Designing a minibinder against a DUF637 protein from Erwinia mallotivora

The site on this DUF637 domain-containing protein is a largely helical surface of leucine, isoleucine, valine and phenylalanine, interrupted by serines, threonines and a lysine. A binder has to cover the hydrophobic side chains without stranding polar groups away from water. All structures and binding effects here are inferred by computation, and none has been observed experimentally.

Target sequence: MRELNSMEIAEVSGAGVIATLTSGIGSTLGGLADSVASIFGLTTTFSSAAKTLGNGIGQVIELNFTEGKSNISSGISGLIAAVTSIFSTTTDSSSS

Starting binder: SPKDMAKAFKIKLAKLVVKTADDVALTFYNVAEQLGPDTPVGKKYIKVANDVIDDGNQKAAAILN

In silico complex, binder last:
Amino acid sequence: MRELNSMEIAEVSGAGVIATLTSGIGSTLGGLADSVASIFGLTTTFSSAAKTLGNGIGQVIELNFTEGKSNISSGISGLIAAVTSIFSTTTDSSSS
Amino acid sequence: SPKDMAKAFKIKLAKLVVKTADDVALTFYNVAEQLGPDTPVGKKYIKVANDVIDDGNQKAAAILN
Repeated sequence: MRELNSMEIAEVSGAGVIATLTSGIGSTLGGLADSVASIFGLTTTFSSAAKTLGNGIGQVIELNFTEGKSNISSGISGLIAAVTSIFSTTTDSSSS
Repeated sequence: SPKDMAKAFKIKLAKLVVKTADDVALTFYNVAEQLGPDTPVGKKYIKVANDVIDDGNQKAAAILN
């Protein structure tokens, strides 16, 4: 008696779901890296935020939805903090 | 003007936040569609996607204030 969960998981777990997740993760992290690298050149704080975001996405893959969601939120907050720090030094006109 | 550049930068950052959240959410919506959006696991992916969008929108709004 394993009709419901085994069949559904077997149909999608090998190709469709994993391919969708890996493609979405790559597109998201690639877009973030392009934005930071091309505009600001600072990668240290960005890589910490990207690691946290990727961990959150990976935890959702492992069906850890609560921890995954929390780490996605923390990763986006870290991205904001990293970019805001650059903004404060370059845009606030402290040197000009 | 420095004030106009600061406003433009905040708009760009808010857009990046929304775009990032939307891309993550779209990935989870697509997974939910493949699993079946009415299944228990599919509904959990949809809920996470919705929460990520809401979180991104809240953060973008905070940037613009």

The binder has 65 residues and meets the target mainly through two helices. Each variant is compared with the parent, the best design up to that point. Swaps are always in the binder, and residues are numbered along their own chain.

Variant 1. K44P/V48D ranks far lower than the starting design. Both positions lie in helix 2 against the target's F65, and after the swaps no reliable binding mode is predicted. Proline may disrupt the helix, while aspartate puts a charge where valine covered an aromatic ring. Either could be responsible.

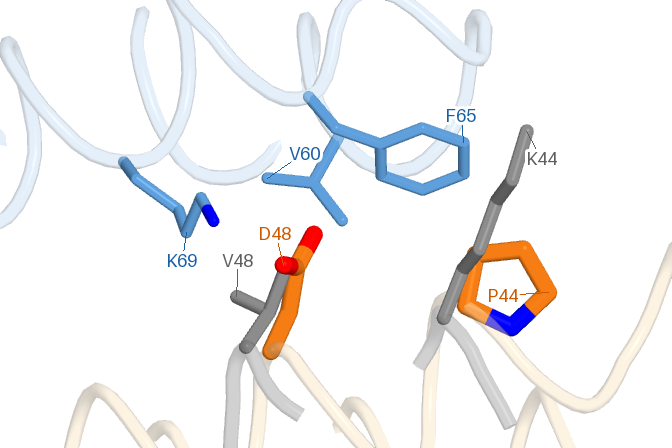
V48D and K44P near target V60, F65 and K69, with old side chains gray, new ones orange and target residues blue. The close-ups each come from a single predicted structure, whose polar contacts are dashed; a bond that most other predictions lack is treated as absent in the text.

Variant 2. D4F/F9E ranks higher and becomes the parent. In the N-terminal loop, F4 reaches target T91, where aspartate had no lasting partner. In helix 1, E9 keeps target F87 but gives up F40 and V83, and the binder's M5 replaces A6 against F87. Hydrophobic coverage seems to move toward the loop, though neither swap is isolated.

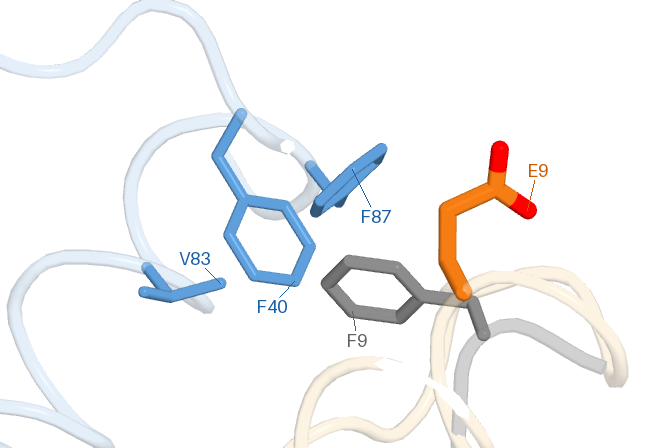
F9E with target F40, V83 and F87.

Variant 3. F28L/V52T is computed to be unfavorable. In helix 1, F28 spans target L21, I57, V60 and I72, whereas leucine reaches only V60. T52 still meets target I72, as valine did, so the likelier cost is a hydrophobic patch left underfilled by the smaller residue at 28.

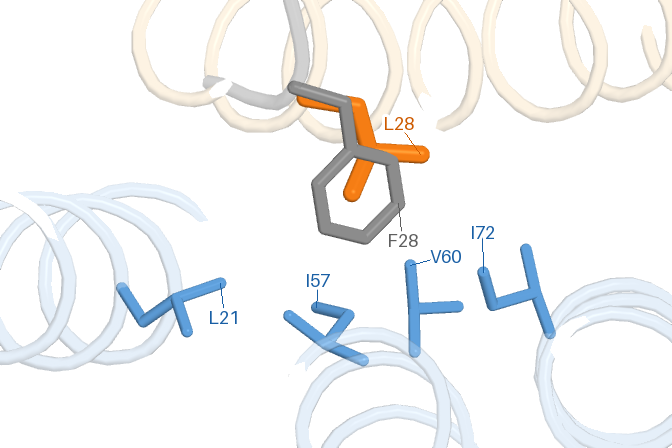
F28L with target L21, I57, V60 and I72.

Variant 4. K44Y/K59V ranks far lower, and the complex can no longer be modelled with confidence. In the parent, K44 rests against target F65, while K59 in helix 2 hydrogen-bonds to target S73 and S77 and lies along I80. Valine has neither that reach nor a side-chain donor, a plausible cause, although the tyrosine may contribute.

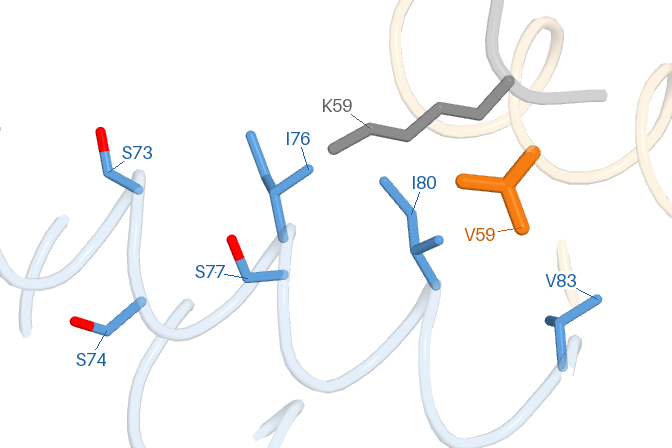
K59V with target S73, S77, I80 and their neighbors.

Variant 5. L13M/K44G/V52M is computed to be strongly unfavorable. M13 keeps leucine's contacts with target F40, I80 and V83, and M52 adds K69 to I72, but G44 nearly loses F65. The binder's V24 also leaves target I57, and K59 loses its bond to the S73 backbone. Glycine may loosen helix 2, or the longer methionines may disturb the fit.

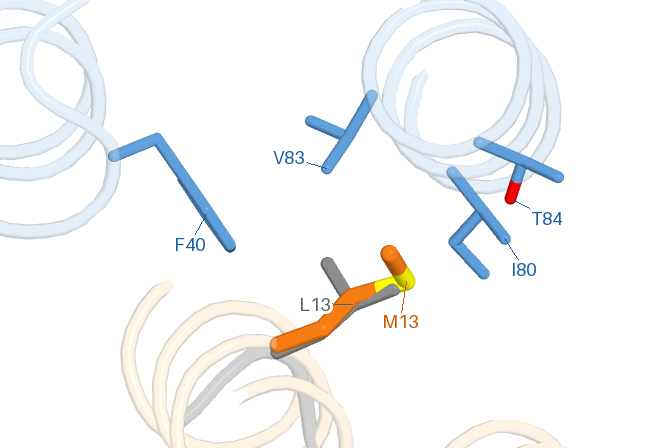
L13M with target F40, I80, V83 and T84.

Variant 6. L26E/Y45I/V52T ranks higher and is carried forward. Position 26 stays off the interface. In helix 2, I45 keeps target F65 but drops tyrosine's contacts with V60 and L63, including a hydrogen bond to the V60 backbone, and T52 only grazes I72. The binder shifts: its V41 and V48 take over target L63 and V60, while helix 1 loses L32, I39 and F40. The new seating may suit the site better, but no single swap can be credited.

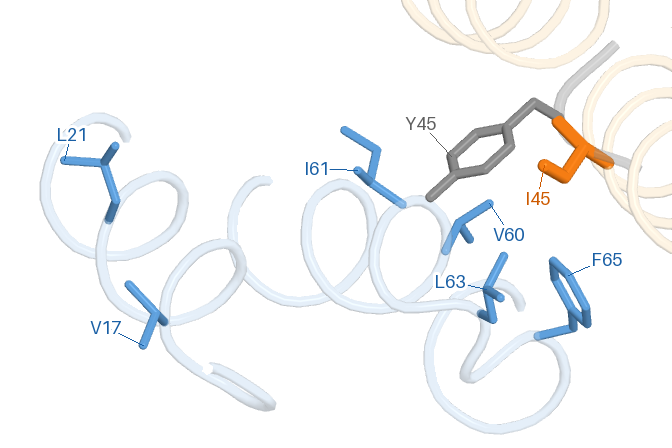
Y45I with target V60, L63, F65 and nearby residues.

Variant 7. E9Q/K44I leaves the ranking about level, so the parent stays. Q9 meets target F87 and I44 meets F65, just as their predecessors did. Neither charge appears essential, unless the two effects cancel.

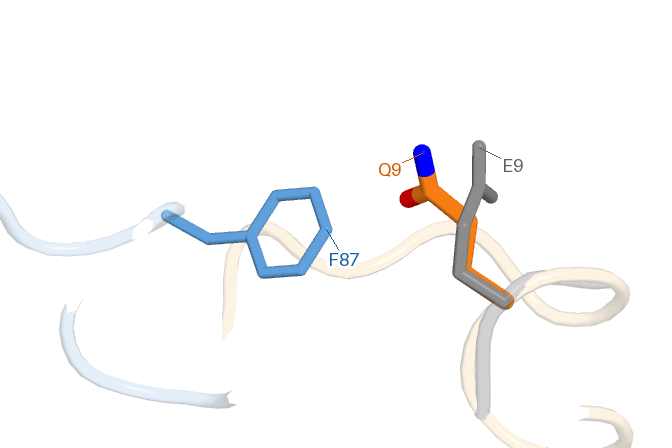
E9Q beside target F87.

Variant 8. P2V/M5W/K59N ranks far lower, with no dependable placement on the target. The parent's P2 has no stable partner, but M5 lies against target T84 and F87, where tryptophan may be too bulky. Asparagine can form hydrogen bonds, yet is probably too short to reproduce those from K59 to target S73 and S77.

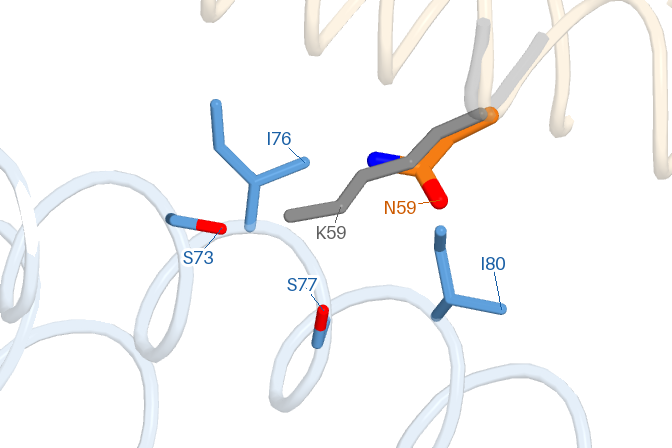
K59N with target S73, I76, S77 and I80.

Variant 9. V17M/F28L/K59L is computed to be very unfavorable, and its position on the target is uncertain. The swaps alter V17 against target I80, the ring over I57, V60 and I72, and the lysine bonded to S73 and S77. All the new side chains are hydrophobic, which suggests that this alone cannot replace shape and hydrogen bonding.

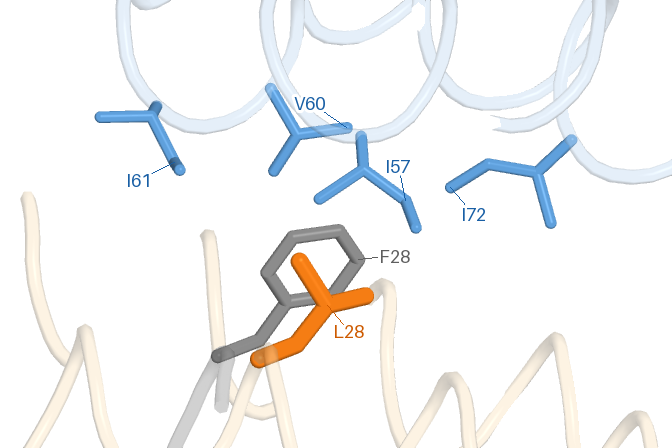
F28L with target I57, V60, I61 and I72.

Variant 10. F28R/D51L/D55N ranks far below the parent and yields no trustworthy complex. Arginine would bring a charge into the hydrophobic patch under F28. In helix 2, leucine cannot keep D51's salt bridge to target K69, and asparagine changes the group that hydrogen-bonds to S73. Their separate costs are unknown.

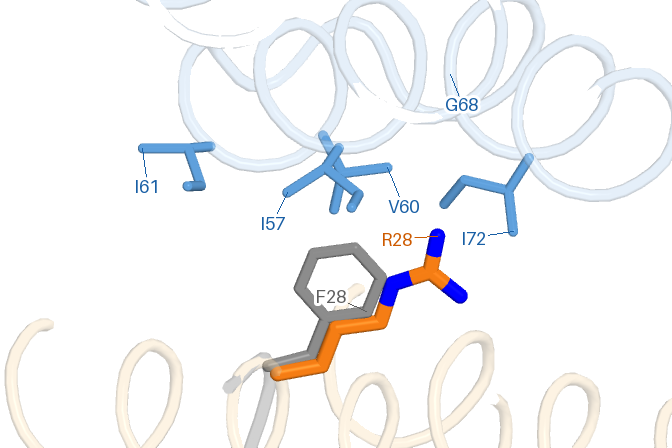
F28R laid onto the parent's pose, with target I57, V60, I61, G68 and I72.

Variant 11. For M5W/F28Y/V31L, the computed effect is strongly unfavorable. W5 keeps target F87 but loses T84, Y28 retains I57, V60 and I72, and L31 makes fuller contact with I61 than valine did. The binder's K47 even moves away from the like charge of target K69. These contacts do not explain so large a drop, though burying the tyrosine hydroxyl is one possible cost.

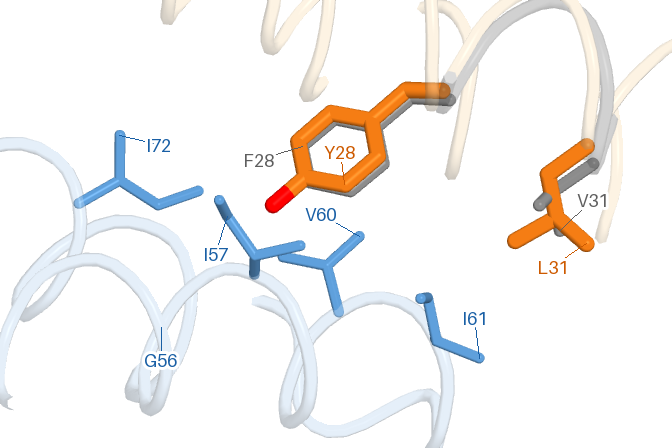
F28Y and V31L with target I57, V60, I61 and I72.

Variant 12. L13R/F28E ranks far lower, and the prediction settles on no clear binding mode. L13 covers target I80 and V83, and F28 covers I57, V60 and I72. Both swaps set charges against hydrocarbon, which probably cannot repay the cost of stripping away their water.

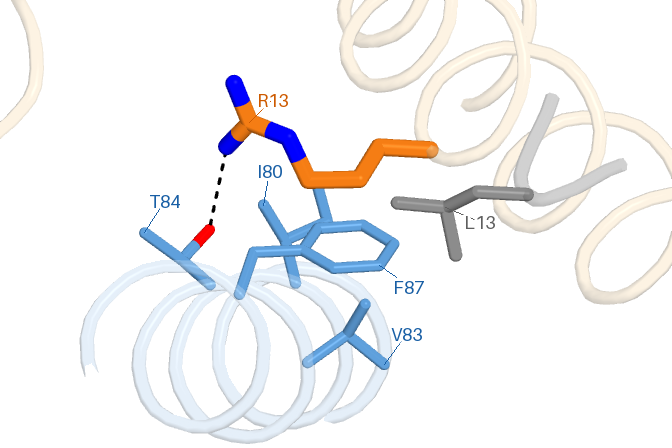
L13R with target I80, V83, T84 and F87.

Variant 13. T27I/K44E is computed to be favorable and becomes the parent. Position 27 in helix 1 has no persistent target partner before or after, and E44 lies against target F65 as lysine did. The contacts leave the gain unexplained. Glutamate might improve the charge balance near the binder's K47 and the target's K69, or isoleucine might stabilize the binder itself.

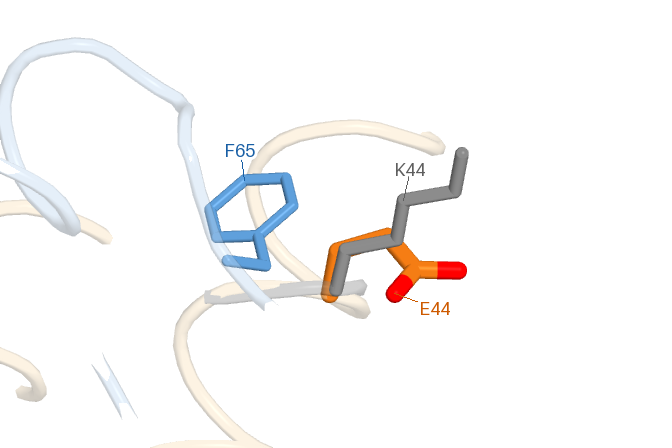
K44E beside target F65.

Variant 14. V17I/V24E ranks much lower and has no convincing docked structure. Isoleucine is a modest enlargement of the valine facing target I80. Glutamate is the stronger suspect, since it puts a carboxylate where V24 in helix 1 sits against target I57 and I72.

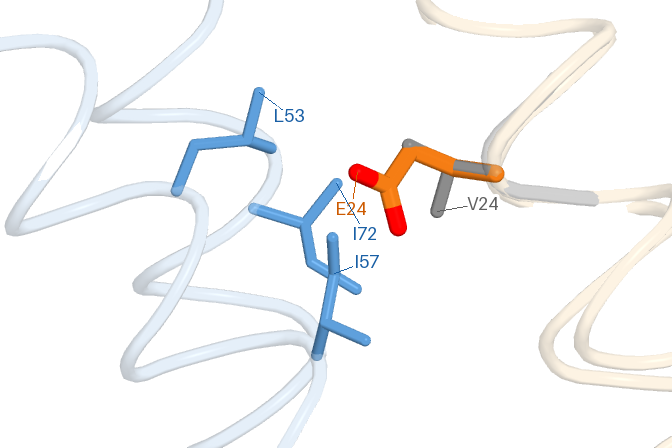
V24E laid onto the parent's pose, with target L53, I57 and I72.

Variant 15. A8K/V18I is computed to be roughly neutral and is not kept. Neither helix 1 position engages the target consistently with the old or the new side chain, which probably explains the tolerance.

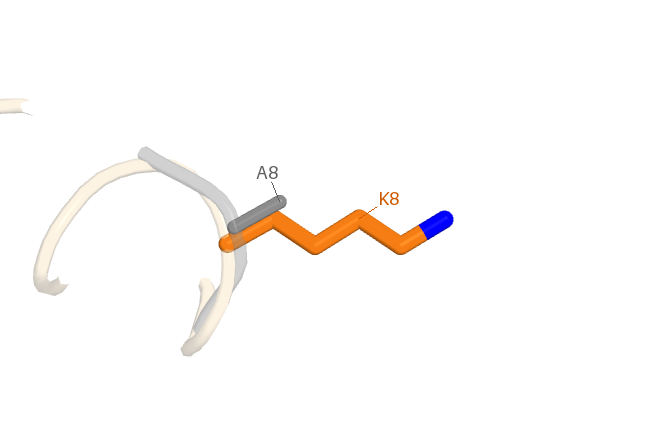
A8K, with no target residue close enough to draw.

Variant 16. F4W/F28L ranks lower. In the parent, F4 lies against target F87 and S88, whereas W4 only brushes T91. L28 keeps V60 but loses I57 and I72. The binder shifts, bringing its I27 onto target I25 and I57 and its V31 onto I61, while D55 loosens against S73. The new contacts apparently do not make up for the lost ones.

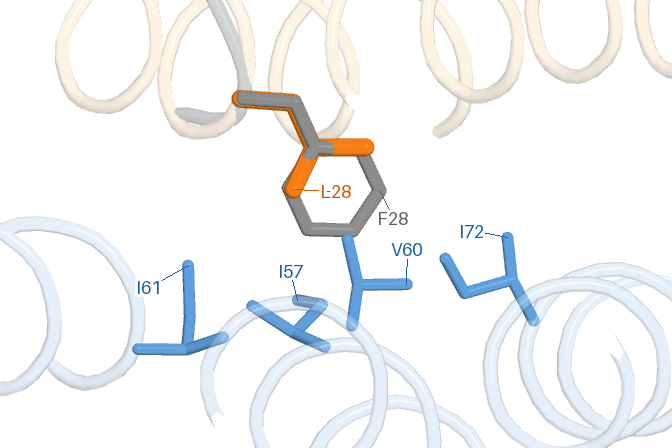
F28L with the parent laid onto the variant's pose, showing target I57, V60, I61 and I72.

The best design is variant 13, which carries D4F/F9E/L26E/T27I/K44E/Y45I/V52T. It ranks far higher than the start, and its interface is predicted with confidence.

Final binder: SPKFMAKAEKIKLAKLVVKTADDVAEIFYNVAEQLGPDTPVGKEIIKVANDTIDDGNQKAAAILN

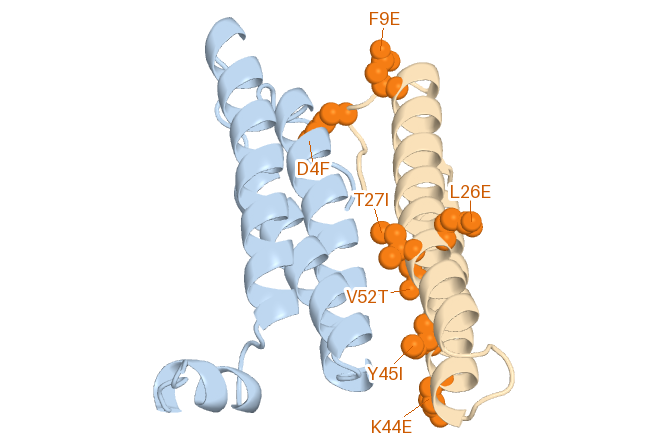
The final complex, with the target pale blue, the binder pale orange and side chains that differ from the start as orange spheres.

The predictions favor a binder that covers this target's hydrophobic stretch with well-fitted nonpolar side chains, although swaps were always made together and each position's role is an inference. Binder F28 and V24 cover the patch formed by target I57, V60 and I72, and L13 and V17 cover the one at I80 and V83. Aliphatic V41, I45 and V48 meet target L63 and F65, while F4 and M5 lie against F87. The polar residues call for matched partners: D51 for target K69, D55 for S73, and the long donor K59 for S73 and S77.

There appears to be room for variation at binder positions 8, 9, 18 and 44. The predictions argue against charges at 13, 24, 28 and 48, shorter residues at 59, tryptophan at 4 or 5, and proline or glycine at 44. Every variant that replaces F28 ranks lower, even with leucine or tyrosine in its place.